# Mutating a nanobody against a DNA repair protein

The starting design is a 125-residue nanobody, modelled against a patch of helices and loops on a methylated-DNA-[protein]-cysteine S-methyltransferase DNA binding domain-containing protein from the Terrabacteria group.

Target sequence: MDSFFQRVFALVRQIPEGRVATYGQVARMIGEPRKARYVGFAVHQSPGVAGGVPCHRVVFKDGSLAPGFAFGGPEAQRTLLENEGVTFLPDGRVDMKACCWEA

Starting nanobody: QVQLVESGGGSVQAGGSLRLSCAASGSTSRIVIMGWFRQAPGKEREGVAALSTKTGRTYYADSVKGRFTVSLDNAKNTVYLQMNSLKPEDTALYYCAAMRKERDSLGRSSYTLYWGQGTQVTVSA

Computed backbone of the complex, before any changes:
Amino acid sequence: MDSFFQRVFALVRQIPEGRVATYGQVARMIGEPRKARYVGFAVHQSPGVAGGVPCHRVVFKDGSLAPGFAFGGPEAQRTLLENEGVTFLPDGRVDMKACCWEA
Amino acid sequence: QVQLVESGGGSVQAGGSLRLSCAASGSTSRIVIMGWFRQAPGKEREGVAALSTKTGRTYYADSVKGRFTVSLDNAKNTVYLQMNSLKPEDTALYYCAAMRKERDSLGRSSYTLYWGQGTQVTVSA
């Protein structure tokens, strides 16, 4: 397993229920600020929500959701986030002002 | 700790209807999503329809939207898939899935995904 992937997974596990982080935020917090795209790869290849990595809590900067999210796409990601108390704007993006994680 | 039992599969002609049922038993109180996946021969398993047990929000694959309806009977812990206007392309093994939310000793959420054994749907031209 790539050590970069393991650092991504460890950080993603720290995102609290009810909060989200952006791919860029995760990249910065693990010391790799220019590798947001590679954070996306790591999240996609992660053990996933059912494998103990809360990848549903990682979103795009504007609050939009992952089109390739497992278990049913972006609607499943939204469902998991809503069940955790995350709120959404009328256009379907996460309310980042209310829900973005401030670590 | 969750068992899923599907029923209602079978063979129908194009244009027909089927209703699939999936009864959940065991530790069902923390199930947050129930839904349906399908896998046709030689293809990857794909999501078909699902709903949030808390909000009732439903979602559908584009290929089935307007033809399939997912619903939940909370009293019976049973999710249904009403499949109308069936096409040969809908032929697949249909799986029920449920995601259960758990809490660890630190109060963090974790999730377990449960699968049924699948029920065959065959649609002939």

Numbering is sequential along each chain and follows no antibody scheme. The binder's I33, F37, A97, M99 and L113 gather around target F71. In CDR2, S52 meets target T79, Y59 lies against target G72 and E75, and R57 forms a salt bridge with target E82. In CDR3, K101, R103 and S109 engage target E17, while Y111 rests against target V49, H56 and L80 and hydrogen bonds to target E84.

All structures and mutation effects here come from computation, with none measured by experiment. Each variant is built on and compared with the running best, initially this starting design.

## I33->L/R103->N/Y111->H

Q: What happens when the binder takes I33->L/R103->N/Y111->H?

A: Predicted affinity falls sharply. The mutations alter a contact with target F71, remove a charge paired with target E17 and replace the tyrosine bonded to target E84. The variant cannot be placed reliably, so their separate effects are unknown.

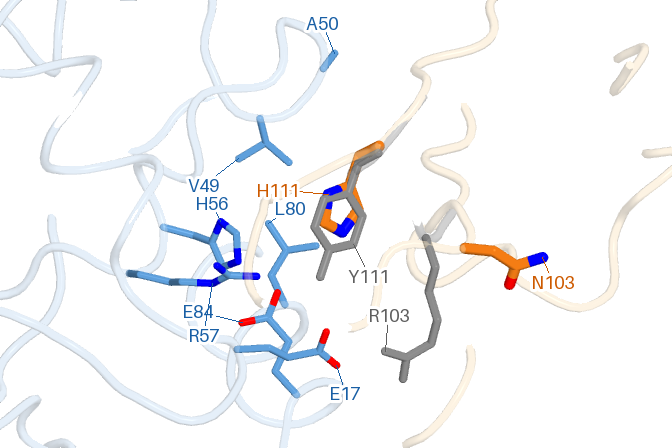
Binder mutations Y111->H and R103->N near target E17, H56, L80 and E84, with old side chains gray, new ones orange and target residues blue. The close-ups each come from a single predicted structure, whose polar contacts are dashed; the text follows the consensus of the predictions, so the two can differ.

## Y111->N

Q: What does Y111->N do by itself?

A: It is predicted to diminish binding. No dependable binding geometry emerges, but asparagine is probably too short to cover target V49 and L80 while also reaching target E84.

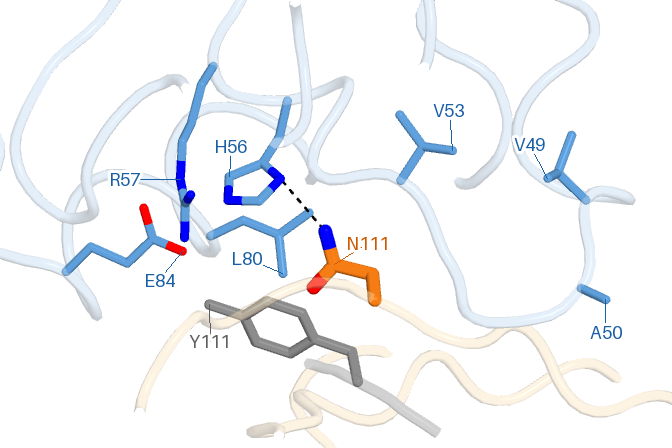
Binder Y111->N with target V49, H56, L80 and E84.

## S52->F/Y59->R/L113->N

Q: How does S52->F/Y59->R/L113->N fare?

A: The result is a large predicted loss. Judged from the old arrangement, since the new one is uncertain, the variant adds bulk beside target T79, charge near target G72 and a polar group against target F71. Any of these could be responsible.

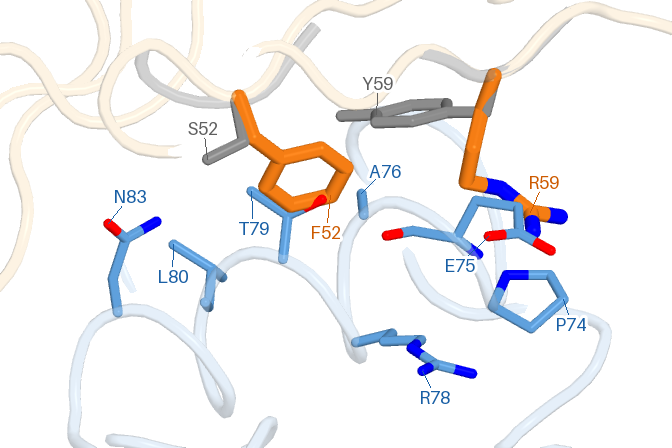
Binder Y59->R and S52->F laid onto the earlier design's pose, near target E75, R78 and T79.

## I33->A/Y111->L

Q: What comes of I33->A/Y111->L?

A: The pair is expected to reduce affinity greatly. Alanine offers less surface to target F71, T79 and L80, and leucine has no hydroxyl for target E84. Both explanations are inferences, as the binder's placement is unresolved.

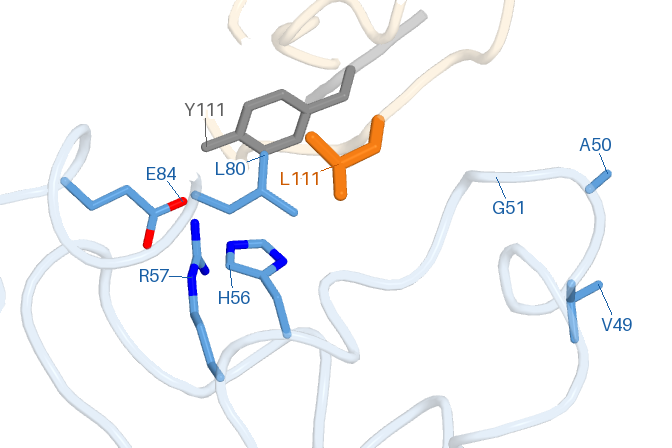
Binder Y111->L beside target V49, H56, L80 and E84.

## K101->F

Q: How does the design respond to K101->F?

A: Predicted affinity rises, and this variant becomes the running best. Binder residue 101 gives up its salt bridge to target E17 and lays a ring against target N83. Elsewhere, binder S52 and Y111 gain hydrogen bonds to target T79 and N83 respectively, and binder R57 gains a salt bridge to target E75. The lysine may be dispensable because binder R103 still pairs with target E17.

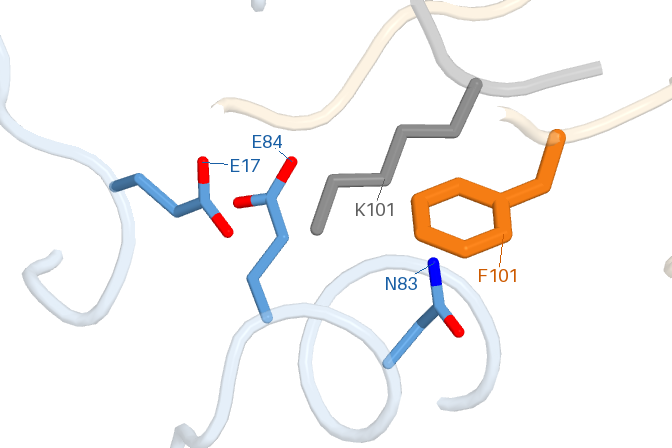
Binder K101->F with target E17, N83 and E84.

## R108->Y

Q: What is the effect of R108->Y?

A: Predicted affinity is about the same, and the mutation is not kept. Arginine and tyrosine both only graze target E17, which suggests that this position contributes little.

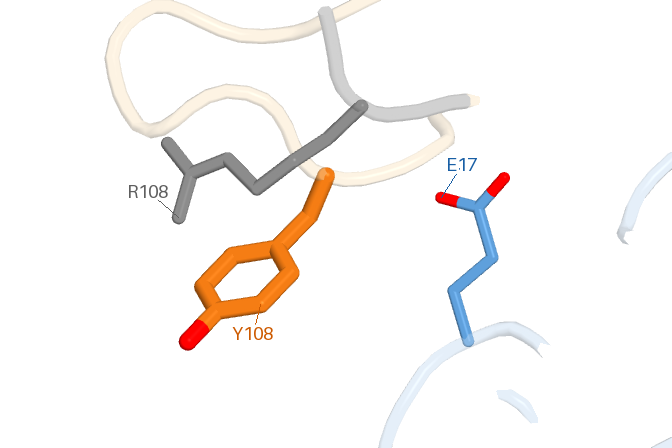
Binder R108->Y near target E17.

## Y111->R

Q: What follows from Y111->R?

A: It brings a predicted loss. Arginine makes a salt bridge with target E84 and a hydrogen bond to the backbone of target G52, but it also sits near the positive charge of target R57. The binder's own R57 loses its contacts with target R78 and E82. Repulsion and these losses may outweigh the new bonds.

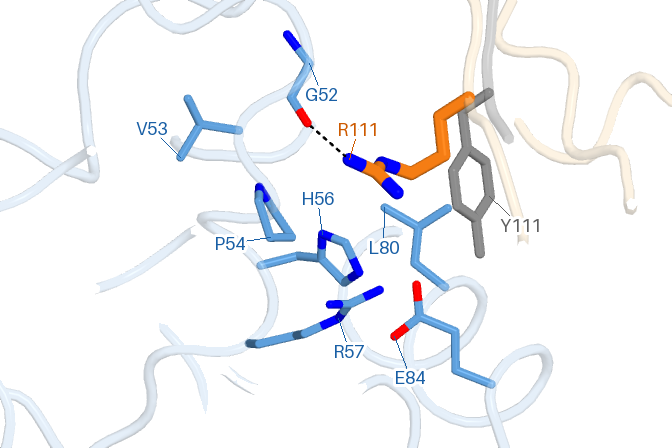
Binder Y111->R among target G52, H56, R57, L80 and E84.

## S52->Q/Y59->N

Q: How do two amides in CDR2, S52->Q/Y59->N, perform?

A: They are expected to reduce affinity. Glutamine meets target E75 and A76 in place of the serine's hydrogen bond to target T79. Asparagine touches target G72 and E75 but no longer covers G73 and P74 in that loop. Either trade could be costly.

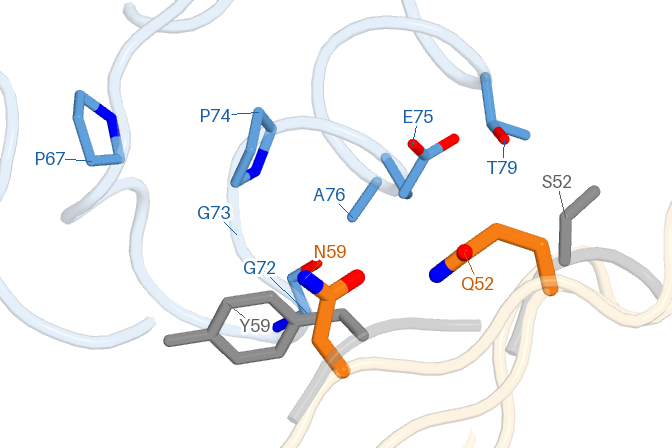
Binder Y59->N and S52->Q along target G72, P74, E75, A76 and T79.

## A97->I/F101->H/R103->Y

Q: What does A97->I/F101->H/R103->Y do in CDR3?

A: Predicted affinity falls. Binder H101 hydrogen bonds to target N83, but I97 loses the alanine's contact with target F71, and Y103 loses the salt bridge to target E17. The new bond apparently does not make up the difference.

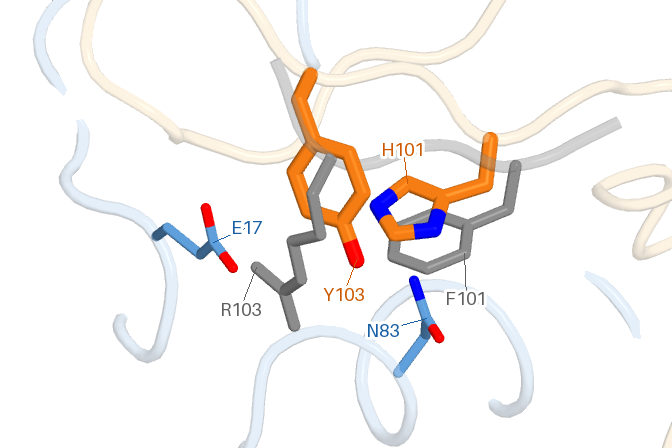
Binder F101->H and R103->Y with target E17 and N83.

## S109->L

Q: Where does S109->L leave the design?

A: It is predicted to boost binding and joins K101->F in the running best. The serine's hydrogen bonds to target E17 disappear, and leucine leans against both target E17 and E84. Glutamates have nonpolar stems beneath their charged tips, and leucine may cover these better than serine can.

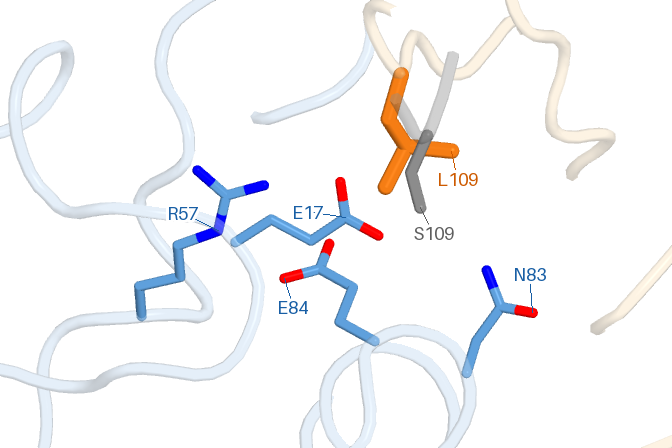
Binder S109->L beside target E17, N83 and E84.

## T55->S/Y59->W

Q: What changes with T55->S/Y59->W?

A: The pair is expected to enhance affinity, and both mutations are carried forward. Tryptophan hydrogen bonds to the backbone at target F71 and G72 and lies across target G72, E75 and A76. Glycine leaves the backbone exposed, which plausibly suits a broad ring carrying a hydrogen bond donor. Binder S55 has no stable contact, so W59 is the likelier contributor, though it is not tested alone.

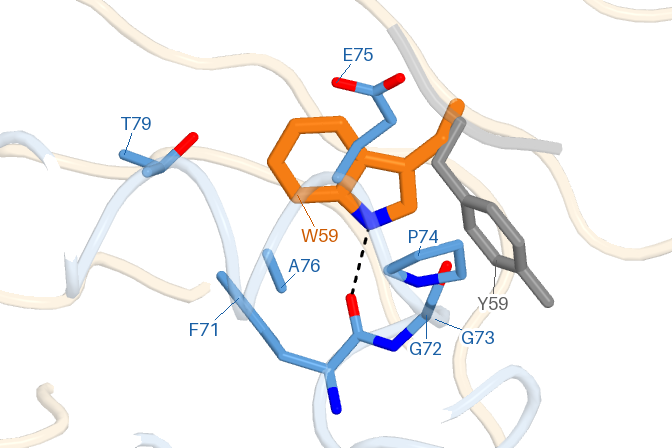
Binder Y59->W against target F71, G72, E75 and A76.

## E102->N

Q: How does removing a charge with E102->N play out?

A: Predicted binding is essentially unchanged, so the running best keeps E102. Neither side chain makes a lasting contact with the target.

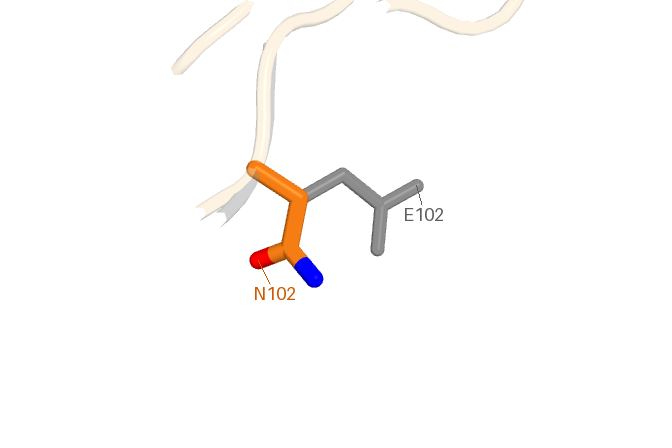
Binder E102->N, with no target residue close enough to be drawn.

## R30->S/S110->T/L113->W

Q: What results from R30->S/S110->T/L113->W?

A: There is a predicted gain, and all three enter the running best. The contacts do not explain it well. Binder residues 30 and 110 have no stable partner before or after, and residue 113 leaves target F71 to brush target A50. Binder W59 gains contact with target F71, while binder I33 loses target F71, A76 and L80.

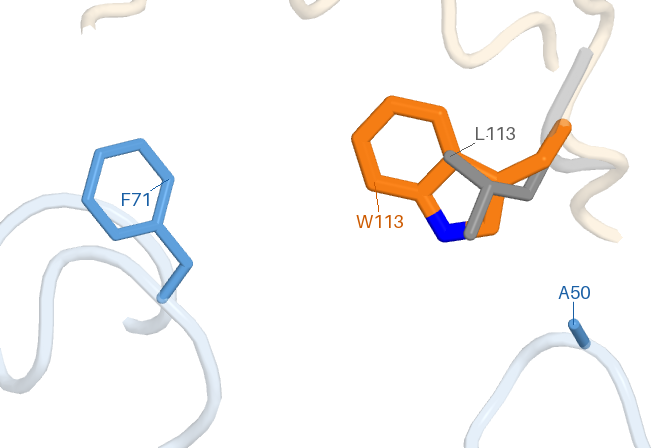
Binder L113->W near target A50 and F71.

## V32->Q/Y111->H

Q: How does V32->Q/Y111->H compare?

A: It is predicted to diminish binding severely. Both original residues touch target N83, and histidine probably lacks the reach to reproduce the tyrosine's bonds to target N83 and E84. With no trustworthy model of the complex, neither mutation can be singled out.

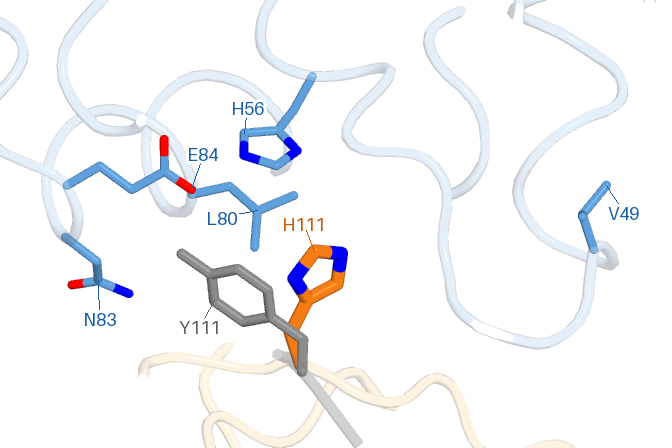
Binder Y111->H with target V49, L80, N83 and E84.

## I33->V/Y111->R

Q: What happens with I33->V/Y111->R?

A: Predicted affinity falls steeply. The nanobody sits differently, with residue 33 moving from target T79 to target G72. Arginine keeps contact with target L80 but loses the tyrosine's hydrogen bonds, which may have helped fix the earlier orientation.

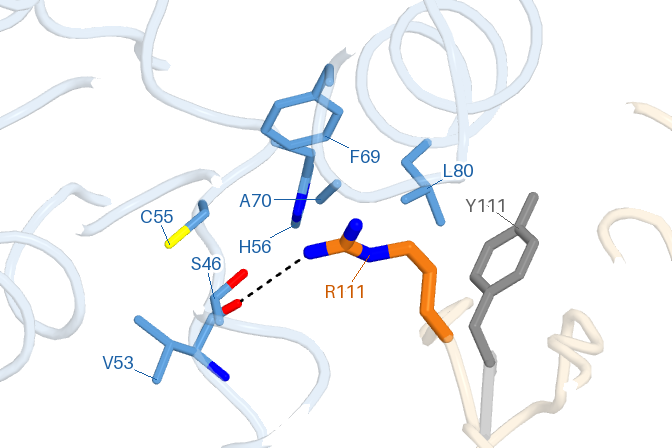
Binder Y111->R, with the old binder laid onto the new pose, near target V53, H56 and L80.

## Y111->N in a new background

Q: What does Y111->N do in the current running best?

A: This time the predicted loss is large. The binder again has no reliable placement, suggesting that the accumulated mutations cannot replace the tyrosine's contacts with target V49, L80, N83 and E84.

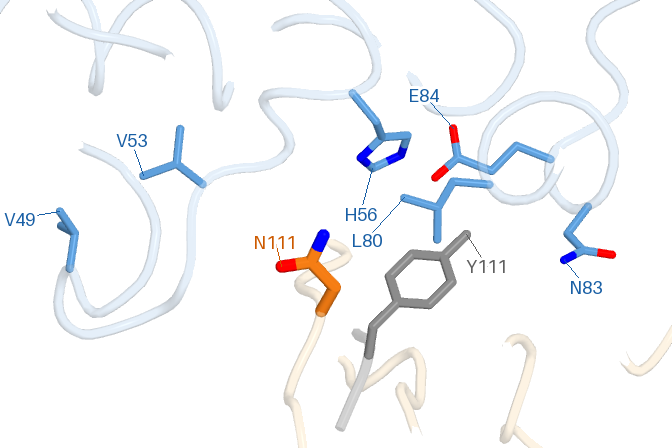
Binder Y111->N near target V49, L80, N83 and E84.

## S52->K/S55->H

Q: How does the binder take S52->K/S55->H?

A: The pair is expected to reduce affinity substantially. The small serines sit beside target T79 and, more loosely, target E82. Larger side chains may crowd this helix, although the modelled complex is too uncertain to show it.

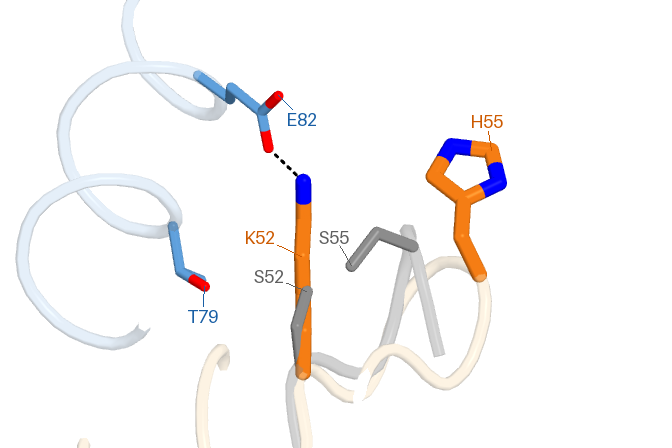
Binder S52->K and S55->H beside target T79 and E82.

## S30->G/W59->Y

Q: What is the outcome of S30->G/W59->Y?

A: Predicted affinity falls a long way. Tyrosine retains only target G72, giving up the backbone bond to target F71 and the contacts with target F71, E75 and A76. This again points toward tryptophan, although binder G30, which has no stable target contact, could also matter by loosening CDR1.

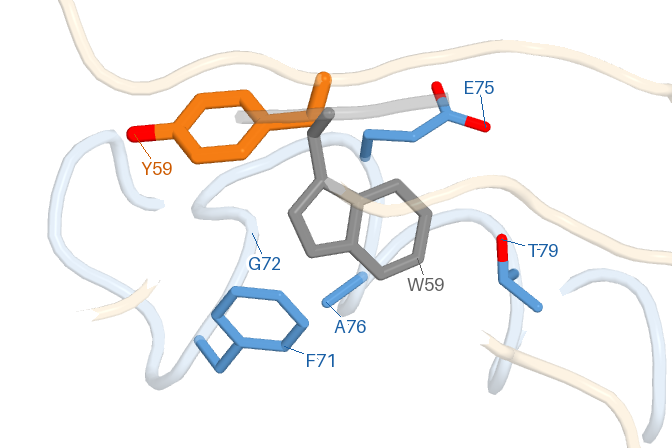
Binder W59->Y with target F71, G72, E75 and A76.

## Y111->L

Q: What does Y111->L do on its own?

A: It is predicted to diminish binding markedly. The nanobody shifts, and leucine meets target H56 and L80 while its backbone bonds to that of target V53. The hydrogen bonds to target N83 and E84 vanish, and binder V32, S52 and W59 each lose a contact. A hydrophobic side chain alone seems insufficient here.

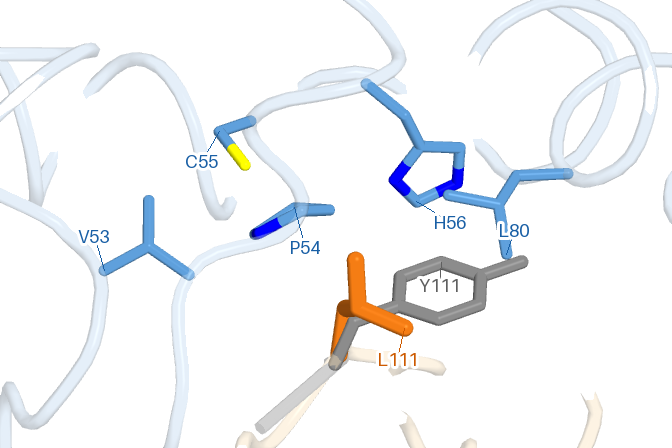
Binder Y111->L, with the old binder laid onto the new pose, beside target V53, H56 and L80.

## The resulting design

The overall best carries R30->S/T55->S/Y59->W/K101->F/S109->L/S110->T/L113->W. Together these give a large predicted gain over the starting design, with a confidently modelled interface.

Final sequence: QVQLVESGGGSVQAGGSLRLSCAASGSTSSIVIMGWFRQAPGKEREGVAALSTKSGRTWYADSVKGRFTVSLDNAKNTVYLQMNSLKPEDTALYYCAAMRFERDSLGRLTYTWYWGQGTQVTVSA

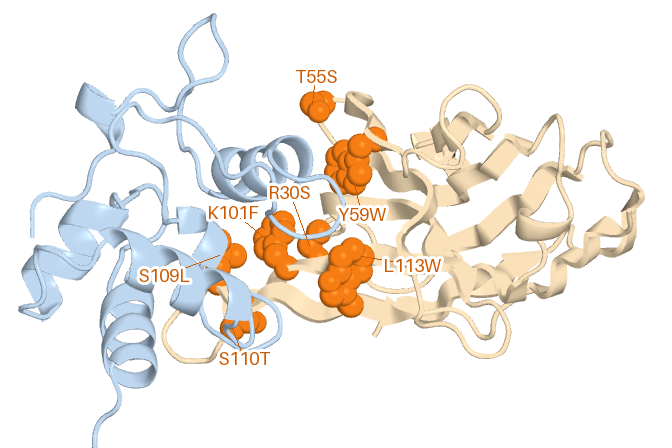
The whole final complex, with the target pale blue, the binder pale orange and side chains that differ from the start as orange spheres.

## What this target wants from a binder

The predictions most clearly favor tyrosine at binder position 111, where it covers target V49 and L80 and hydrogen bonds to target N83 and E84. Asparagine, arginine and leucine each bring a predicted loss alone, and histidine appears only in losing combinations. The site seems to need a ring and a polar tip together.

Nearby, the predictions favor hydrophobic side chains against polar target residues: binder F101 on target N83, and binder L109 on target E17 and E84, with binder R103 retained as a charged partner for target E17. Along the target's F71 to A76 stretch, they favor designs with tryptophan at binder position 59, while binder F37 and A50 also meet target F71. Binder V32, I33 and S52 complete the surface against target N83 and T79, although these positions, like 59, change only alongside others.

The predictions argue against replacing binder Y111 and, more tentatively, against enlarging S52 or shrinking W59. The mutations tried at binder positions 102 and 108, which have little or no contact with the target, leave predicted affinity about where it was.